Biochemist: The target is a bacterial GYD domain-containing protein, with this sequence: MAKFLMMGKYSSQAIKEIGAKRTKKAEELLEELGGKLESAYALMGAYDLVLIVELPGFEDAVKASIALNKMTGISFSTSPAMEVSDFDRMMEEM

The starting design is a 66-residue minibinder: SSLSPAKRRFLRWLADAYDEMARISERLYEEAADDDDEDSREIRRIASEFASEFSDYKSRIRRALA

Predicted starting complex, target first:
């Protein structure tokens, strides 16, 4: 499993369709791709939404990004994410 | 200021991740290219945007490593 950070901006159309049904559909879509929605937060700032998702690999992350954008009308920016403990281990000299 | 070997390793990992995600986005664009329905046109538009974004991030990181 790999983690991805998805930062979203609502379109005008996506704002009209905000609701719990959309969140449930997003969870189901991620599960179909072998992953899960780990966390989701509504934001006040440059972005409107942040998701932390787990997916088996990059193929699934790109598929999820496209499918979620299409389903919701939310423009996502998707970043691969590394656990800070893994990052710290990488930064240590060997 | 200057990049440590560990920081260079992290940035290479990140650039490689974005490169692979760009290639996947391009492939999914190509797989939708033969269809003429509204869903396929939307998938192509979105895939193209992701391919461009991922490729741009990869290029920026690789320039920083040069």
């Amino acid at each position: 499993m790999a983690k991805f950070l998805m930062m979203g901006k609502y379109s005008s159309q996506a704002i009209k369709e905000i609701g719990a049904k959309r969140t449930k559909k997003a969870e189901e879509l991620l599960e179909e791709l072998g992953g899960k929605l780990e966390s989701a937060y509504a934001l006040m700032g440059a972005y409107d939404l942040v998701l932390i998702v787990e997916l088996p690999g990059f193929e699934d992350a790109v598929k999820a990004s496209i499918a979620l954008n299409k389903m919701t009308g939310i423009s996502f920016s998707t970043s691969p994410a590394m656990e800070v403990s893994d990052f710290d281990r990488m930064m240590e000299e060997m | 200021s200057s990049l440590s070997p560990a920081k260079r390793r992290f940035l290479r990992w990140l650039a490689d991740a974005y490169d692979e995600m760009a290639r996947i986005s391009e492939r999914l664009y190509e797989e939708a290219a033969d269809d003429d329905d509204e869903d396929s046109r939307e998938i192509r538009r979105i895939a193209s945007e992701f391919a461009s974004e991922f490729s741009d991030y990869k290029s920026r990181i690789r320039r920083a490593l040069a």

Structural biologist: Every structure and outcome we discuss comes from computational prediction, and none is measured.

Biochemist: The first mutant has E42W and F54Q, both in the binder's second helix. How does it fare?

Structural biologist: It ranks worse, so the starting design remains the parent. W42 keeps the glutamate's contact with target K70 and adds a hydrogen bond to target N69. But F54 rests against target T78, whereas Q54 only grazes target V62. Binder M21 picks up T78, while binder L28, D39 and I43 lose packing around target I66 and K70. Those losses may outweigh the new bond.

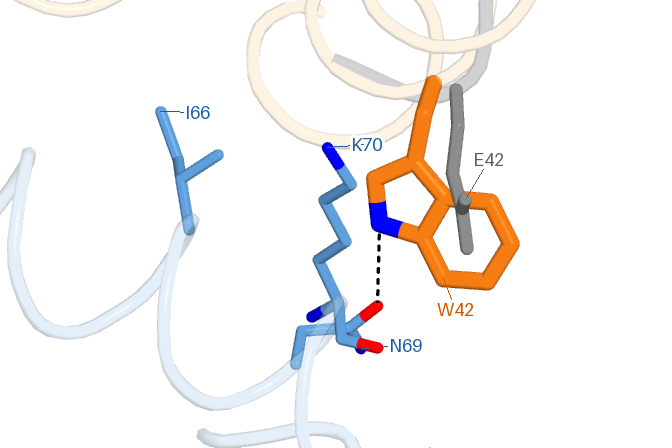
E42W beside target I66, N69 and K70, with the old side chain gray, the new one orange and target residues blue. Only one of the repeated predictions is pictured each time, with dashes for its possible hydrogen bonds; the discussion ignores those that don't recur across predictions.

Biochemist: What about E20S in the first helix, with F50D in the second?

Structural biologist: Predicted affinity holds about level, and neither swap is kept. Serine lies against target F58 as the glutamate does. At binder position 50, a ring covering target S65, I66 and F76 gives way to an aspartate that hydrogen-bonds to S65, and binder I43 now reaches I66. A short polar contact may be able to stand in for aromatic packing here.

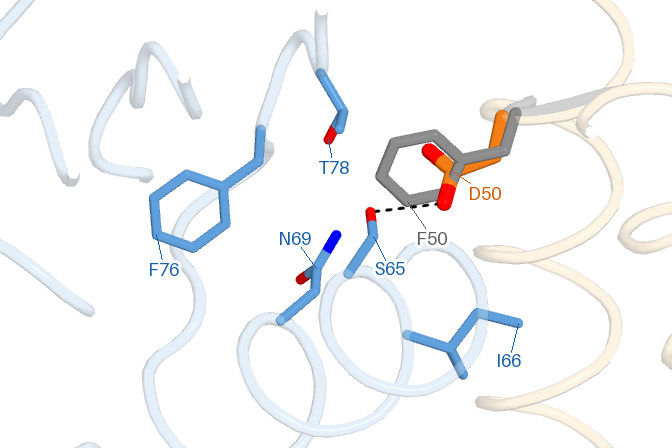
F50D with target S65, I66, N69, F76 and T78.

Biochemist: And F50Y, together with A47F a turn away?

Structural biologist: That ranks far worse and is dropped. In the parent, A47 just brushes target I66, which F50 also contacts. The mutant cannot be placed reliably on the target, so its contacts are unknown. Enlarging both side chains could crowd this patch.

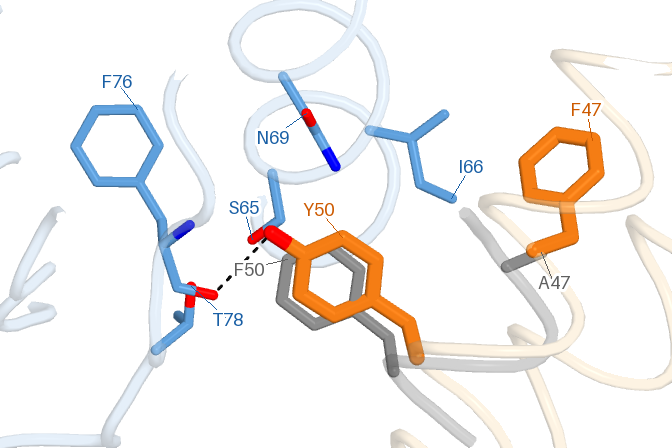
F50Y and A47F near target S65, I66, N69, F76 and T78.

Biochemist: What comes of I24L in the first helix and Y57N in the second?

Structural biologist: Predicted affinity falls, and the parent stays. Leucine meets the same target residues as isoleucine: F58, E59 and V62. N57 loses only the tyrosine's faint touch on target S77. The contacts don't explain the decline.

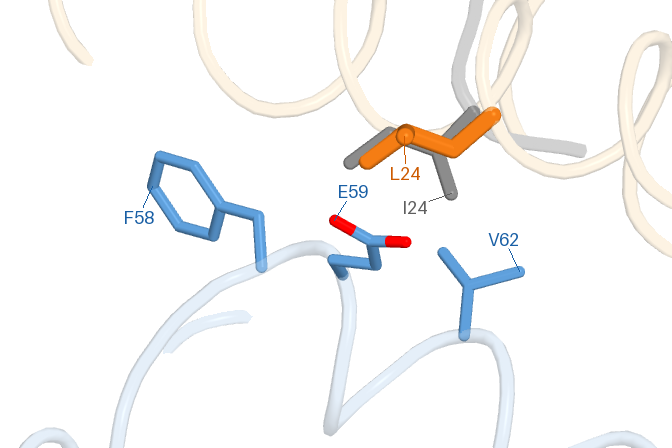
I24L against target F58, E59 and V62.

Biochemist: Suppose F50D is paired with A6G, early in the first helix.

Structural biologist: This mutant ranks better and becomes the parent. D50 again trades ring packing for a hydrogen bond to target S65, whose hydroxyl is a natural partner for a carboxylate. Without the alanine's methyl against target M91, G6 only skims M90 and M91, while nearby binder R9 gains a salt bridge to target E93. Since F50D with E20S makes little difference, the accompanying swap seems to matter, though A6G is never seen alone.

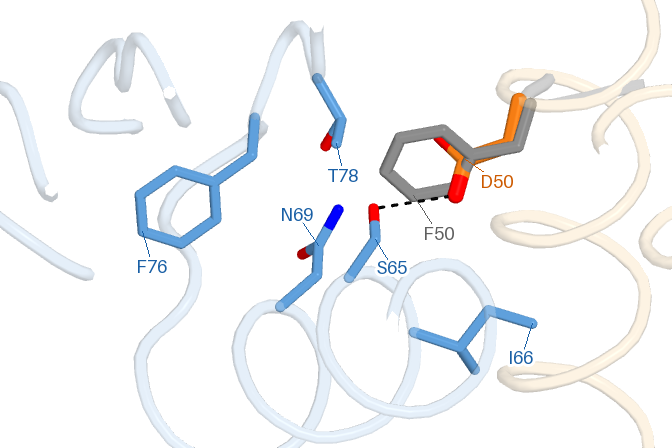
F50D among target S65, I66, N69, F76 and T78.

Biochemist: How about replacing two first-helix arginines, with R9Q and R27D?

Structural biologist: It ranks worse, so both arginines stay. R9 pairs with target E93 and hydrogen-bonds to the backbone of target M90; glutamine retains only packing against M90. R27 forms a salt bridge with target E59, while D27 has no lasting contact. Losing both charge pairs is a plausible cause, and aspartate may also repel E59.

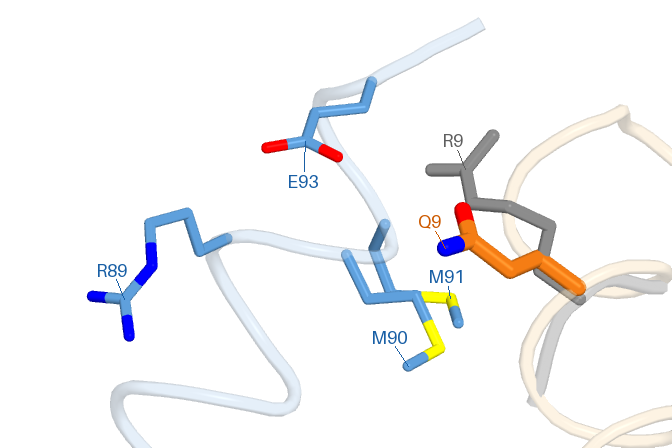
R9Q beside target R89, M90, M91 and E93.

Biochemist: What happens with P5S in the first helix and I46T in the second?

Structural biologist: Predicted affinity falls, and we keep the parent. Neither residue at binder position 5 holds a steady contact here. I46 fits against target I66, N69 and K70. The smaller threonine hydrogen-bonds to N69 but no longer reaches K70, and a bond from binder Y57 to target S77 also goes. Nonpolar coverage may be worth more here than an added hydroxyl.

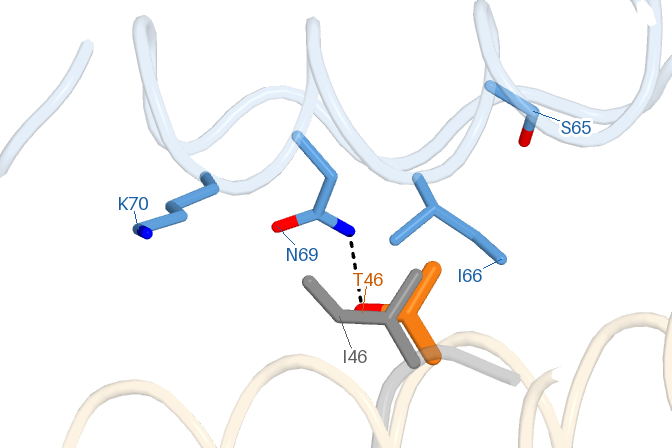
I46T with target S65, I66, N69 and K70.

Biochemist: And a new hydroxyl on each helix, through A17S and I43T?

Structural biologist: Predicted affinity rises, and both swaps carry forward. S17 stays small and keeps the alanine's contacts with target F58 and P80. I43 leans on target I66 and K70, whereas T43 hydrogen-bonds to K70. A hydroxyl suits the lysine's charged tip, which could explain the gain even though binder Y57 loses its bond to target S77. Neither swap can take the credit alone.

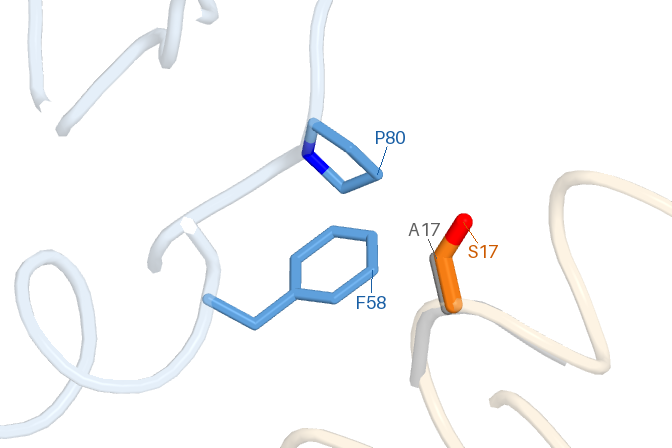
A17S next to target F58 and P80.

Biochemist: What if the first helix loses a tryptophan and the second gains one, with W13L and T43W?

Structural biologist: The pair ranks worse and is set aside. The broad ring of W13 covers target P80 and M82, while leucine scarcely reaches target M82 and M90. W43 finds target I66 and A67 but gives up the bond to K70. Binder S17 also loses target P80, and binder L28 shifts from target I66 to V62. The new packing apparently fails to make up for the old.

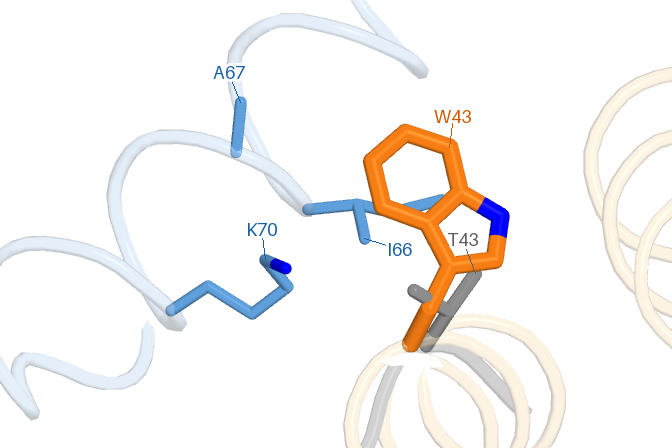
T43W alongside target I66, A67 and K70.

Biochemist: How do M21Y and E42K turn out?

Structural biologist: They rank far worse, leaving the parent in place. M21, in the first helix, nestles among target F58, V62 and P80, and E42, in the second, lies against target K70. No dependable bound arrangement emerges for the mutant. A rigid tyrosine might not fit where flexible methionine does, and K42 might repel the target lysine.

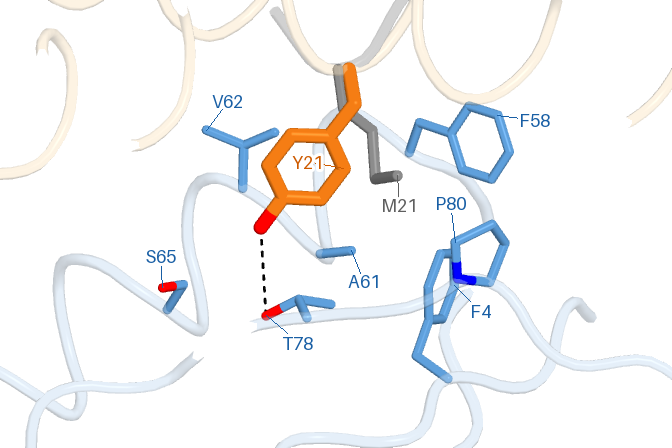
M21Y amid target F4, F58, A61, V62, S65, T78 and P80.

Biochemist: What do K7D and E20W do on the first helix?

Structural biologist: Predicted affinity falls, so neither is retained. Binder position 7 grazes target M91 either way, and W20 contacts target F58 as the glutamate does, finding no new partner for its bulk. Binder F10 loses its packing against M91. That may contribute, but I can't assign it to either swap.

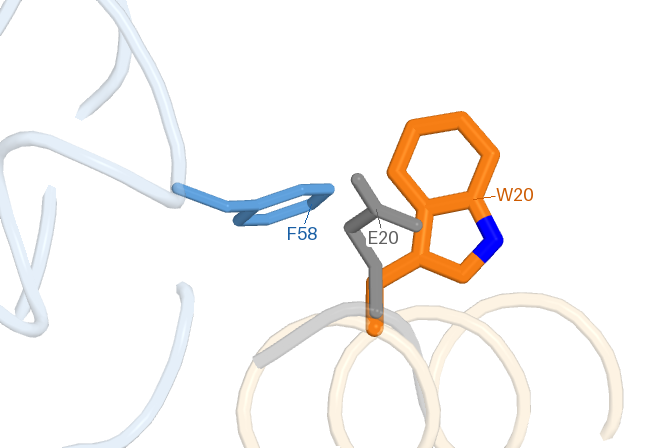
E20W beside target F58.

Biochemist: And I46L with D50T, on the second helix?

Structural biologist: This one ranks worse, and the parent stands. Leucine preserves the isoleucine's contacts with target I66, N69 and K70. Threonine lacks the aspartate's bond to target S65 and merely brushes I66, which binder L28 also lets go. Being polar may not be enough at position 50, though the altered branching at 46 could matter too.

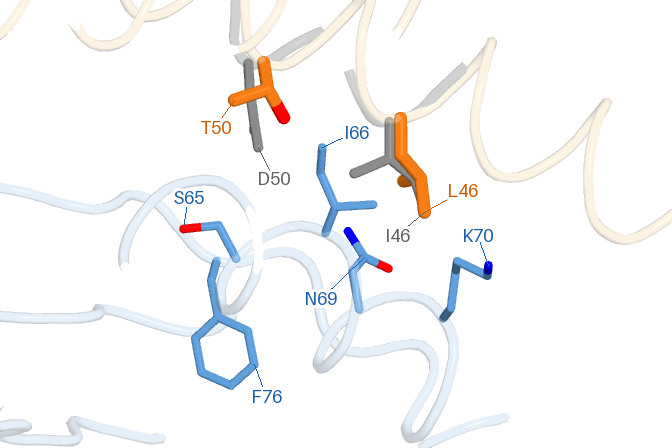
I46L and D50T with target S65, I66, N69, K70 and F76.

Biochemist: Where does a mutant with Y18S and R27L land?

Structural biologist: Predicted affinity falls sharply, and it is discarded. On the parent's first helix, Y18 lies over target S79 and P80 and hydrogen-bonds to S79, while R27 pairs with target E59. The mutant's placement is too uncertain to read contacts from. Serine lacks the ring and leucine the charge, so two anchors probably go at once.

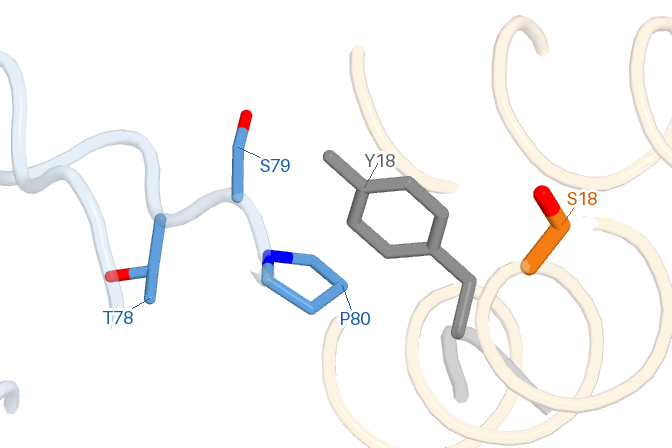
Y18S near target T78, S79 and P80.

Biochemist: What about the second-helix swaps D39Q and A47W?

Structural biologist: Together they rank far worse and aren't kept. W47 presses on target I66, which alanine hardly reaches. However, Q39 loses the aspartate's salt bridge to target K70, binder E42 loses K70 too, and binder I46 parts from target N69 and K70. A large ring at 47 may prop the helix away from the target, which would also fit the A47F mutant.

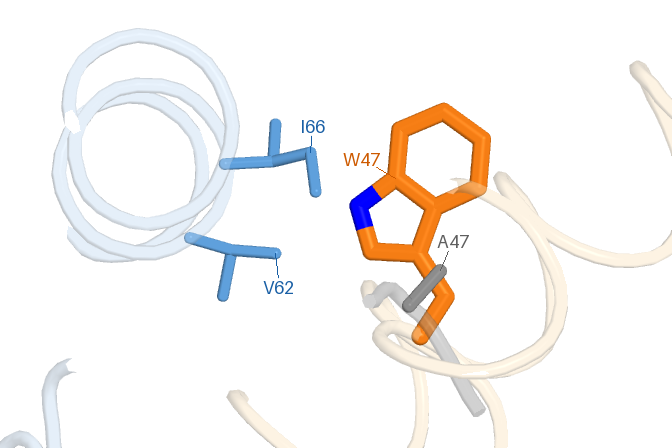
A47W facing target V62 and I66.

Biochemist: Farther along that helix, how does Y57N do with I61V?

Structural biologist: It ranks better, giving us a new parent. N57 gives up a marginal contact with target S77, and binder position 61 has no steady partner on the target before or after. Binder R9 even loses its bond to the backbone of target M90, so the contacts don't account for the gain. Y57N ranks worse with I24L on the starting design, so I wouldn't call asparagine favorable in itself.

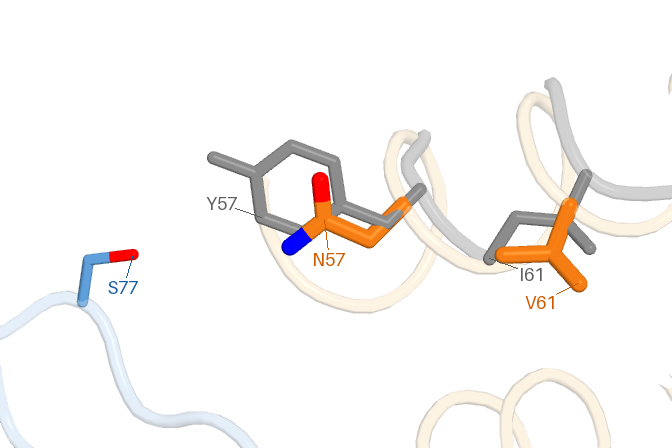
Y57N and I61V shown with target S77.

Biochemist: What is the effect of K7Q and D19R in the first helix?

Structural biologist: The ranking is about the same, and the parent is retained. Q7 only skims target M91, where the lysine packs, and binder F54 gains a contact with target V62. Neither residue at binder position 19 engages the target steadily, perhaps why reversing its charge is tolerated.

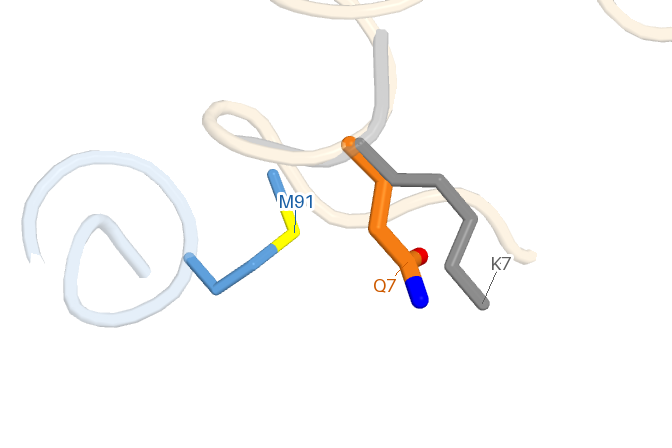
K7Q next to target M91.

Biochemist: And K7Q with Y18F?

Structural biologist: Predicted affinity is essentially unchanged, so the parent stays. Q7 again loosens its hold on target M91, and binder F54 again reaches target V62. F18 keeps the ring against target S79 and P80 but cannot make the tyrosine's hydrogen bond, and binder L14 slips off P80. Taken with the Y18S mutant, this suggests the ring matters more than its hydroxyl.

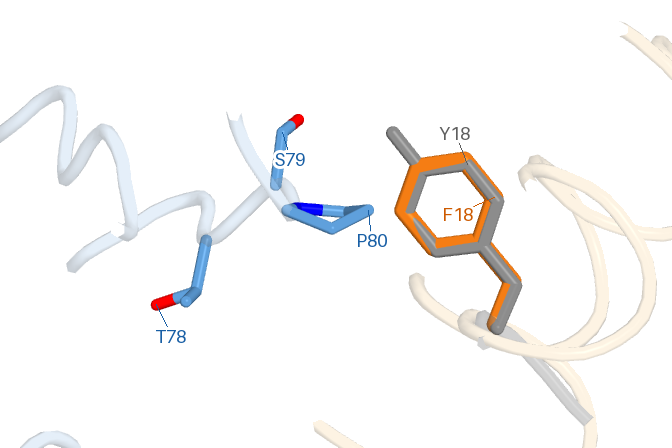
Y18F beside target T78, S79 and P80.

Biochemist: What about L28V in the first helix and D50R in the second?

Structural biologist: That mutant ranks worse and is dropped. L28 spans target V62, K63 and I66, while the shorter valine reaches only I66. R50 hydrogen-bonds to target N69 and S75 in place of S65, and binder E53 loses both its bond and its packing with target S77. The long arginine finds new partners, but these seem not to offset the losses.

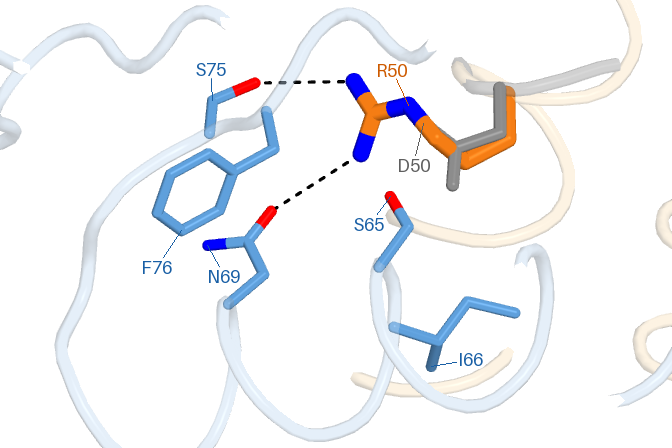
D50R with target S65, I66, N69, S75 and F76.

Biochemist: Which design comes out best overall?

Structural biologist: The current parent, carrying A6G, A17S, I43T, F50D, Y57N and I61V. It ranks far better than the start, and its interface is predicted with confidence. Its sequence is: SSLSPGKRRFLRWLADSYDEMARISERLYEEAADDDDEDSRETRRIASEDASEFSDNKSRVRRALA

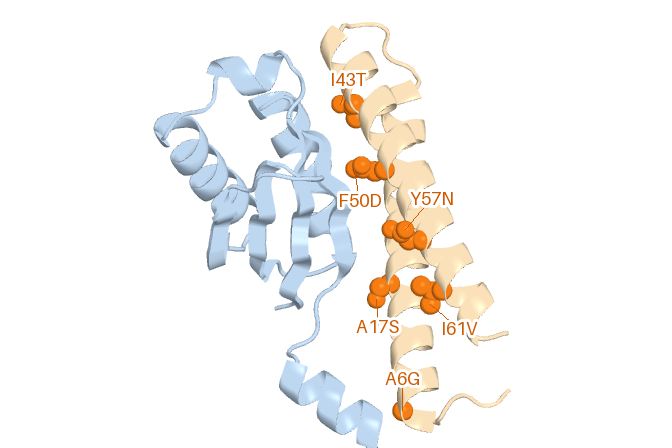
The whole final complex, with the target pale blue, the binder pale orange and side chains that differ from the start as orange spheres.

Biochemist: So what does this target want from a binder?

Structural biologist: The predictions favor a largely nonpolar face on the first helix. Aromatic F10 covers target M82, F87, M90 and M91, and rings at binder positions 13 and 18 meet target P80. Aliphatic M21, I24 and L28 follow the target helix from F58 to I66, with a small residue at binder position 17. Arginines at 9 and 27 pair with target E93 and E59.

On the second helix, they favor nonpolar I46 and F54 among polar partners: D39 and T43 for target K70, D50 for target S65, and E53 for target S77. They disfavor large rings at binder positions 21, 43 and 47, smaller side chains at 13, 18, 28 and 46, and loss of the salt bridges. Because the swaps all come in pairs, each of these preferences remains an inference.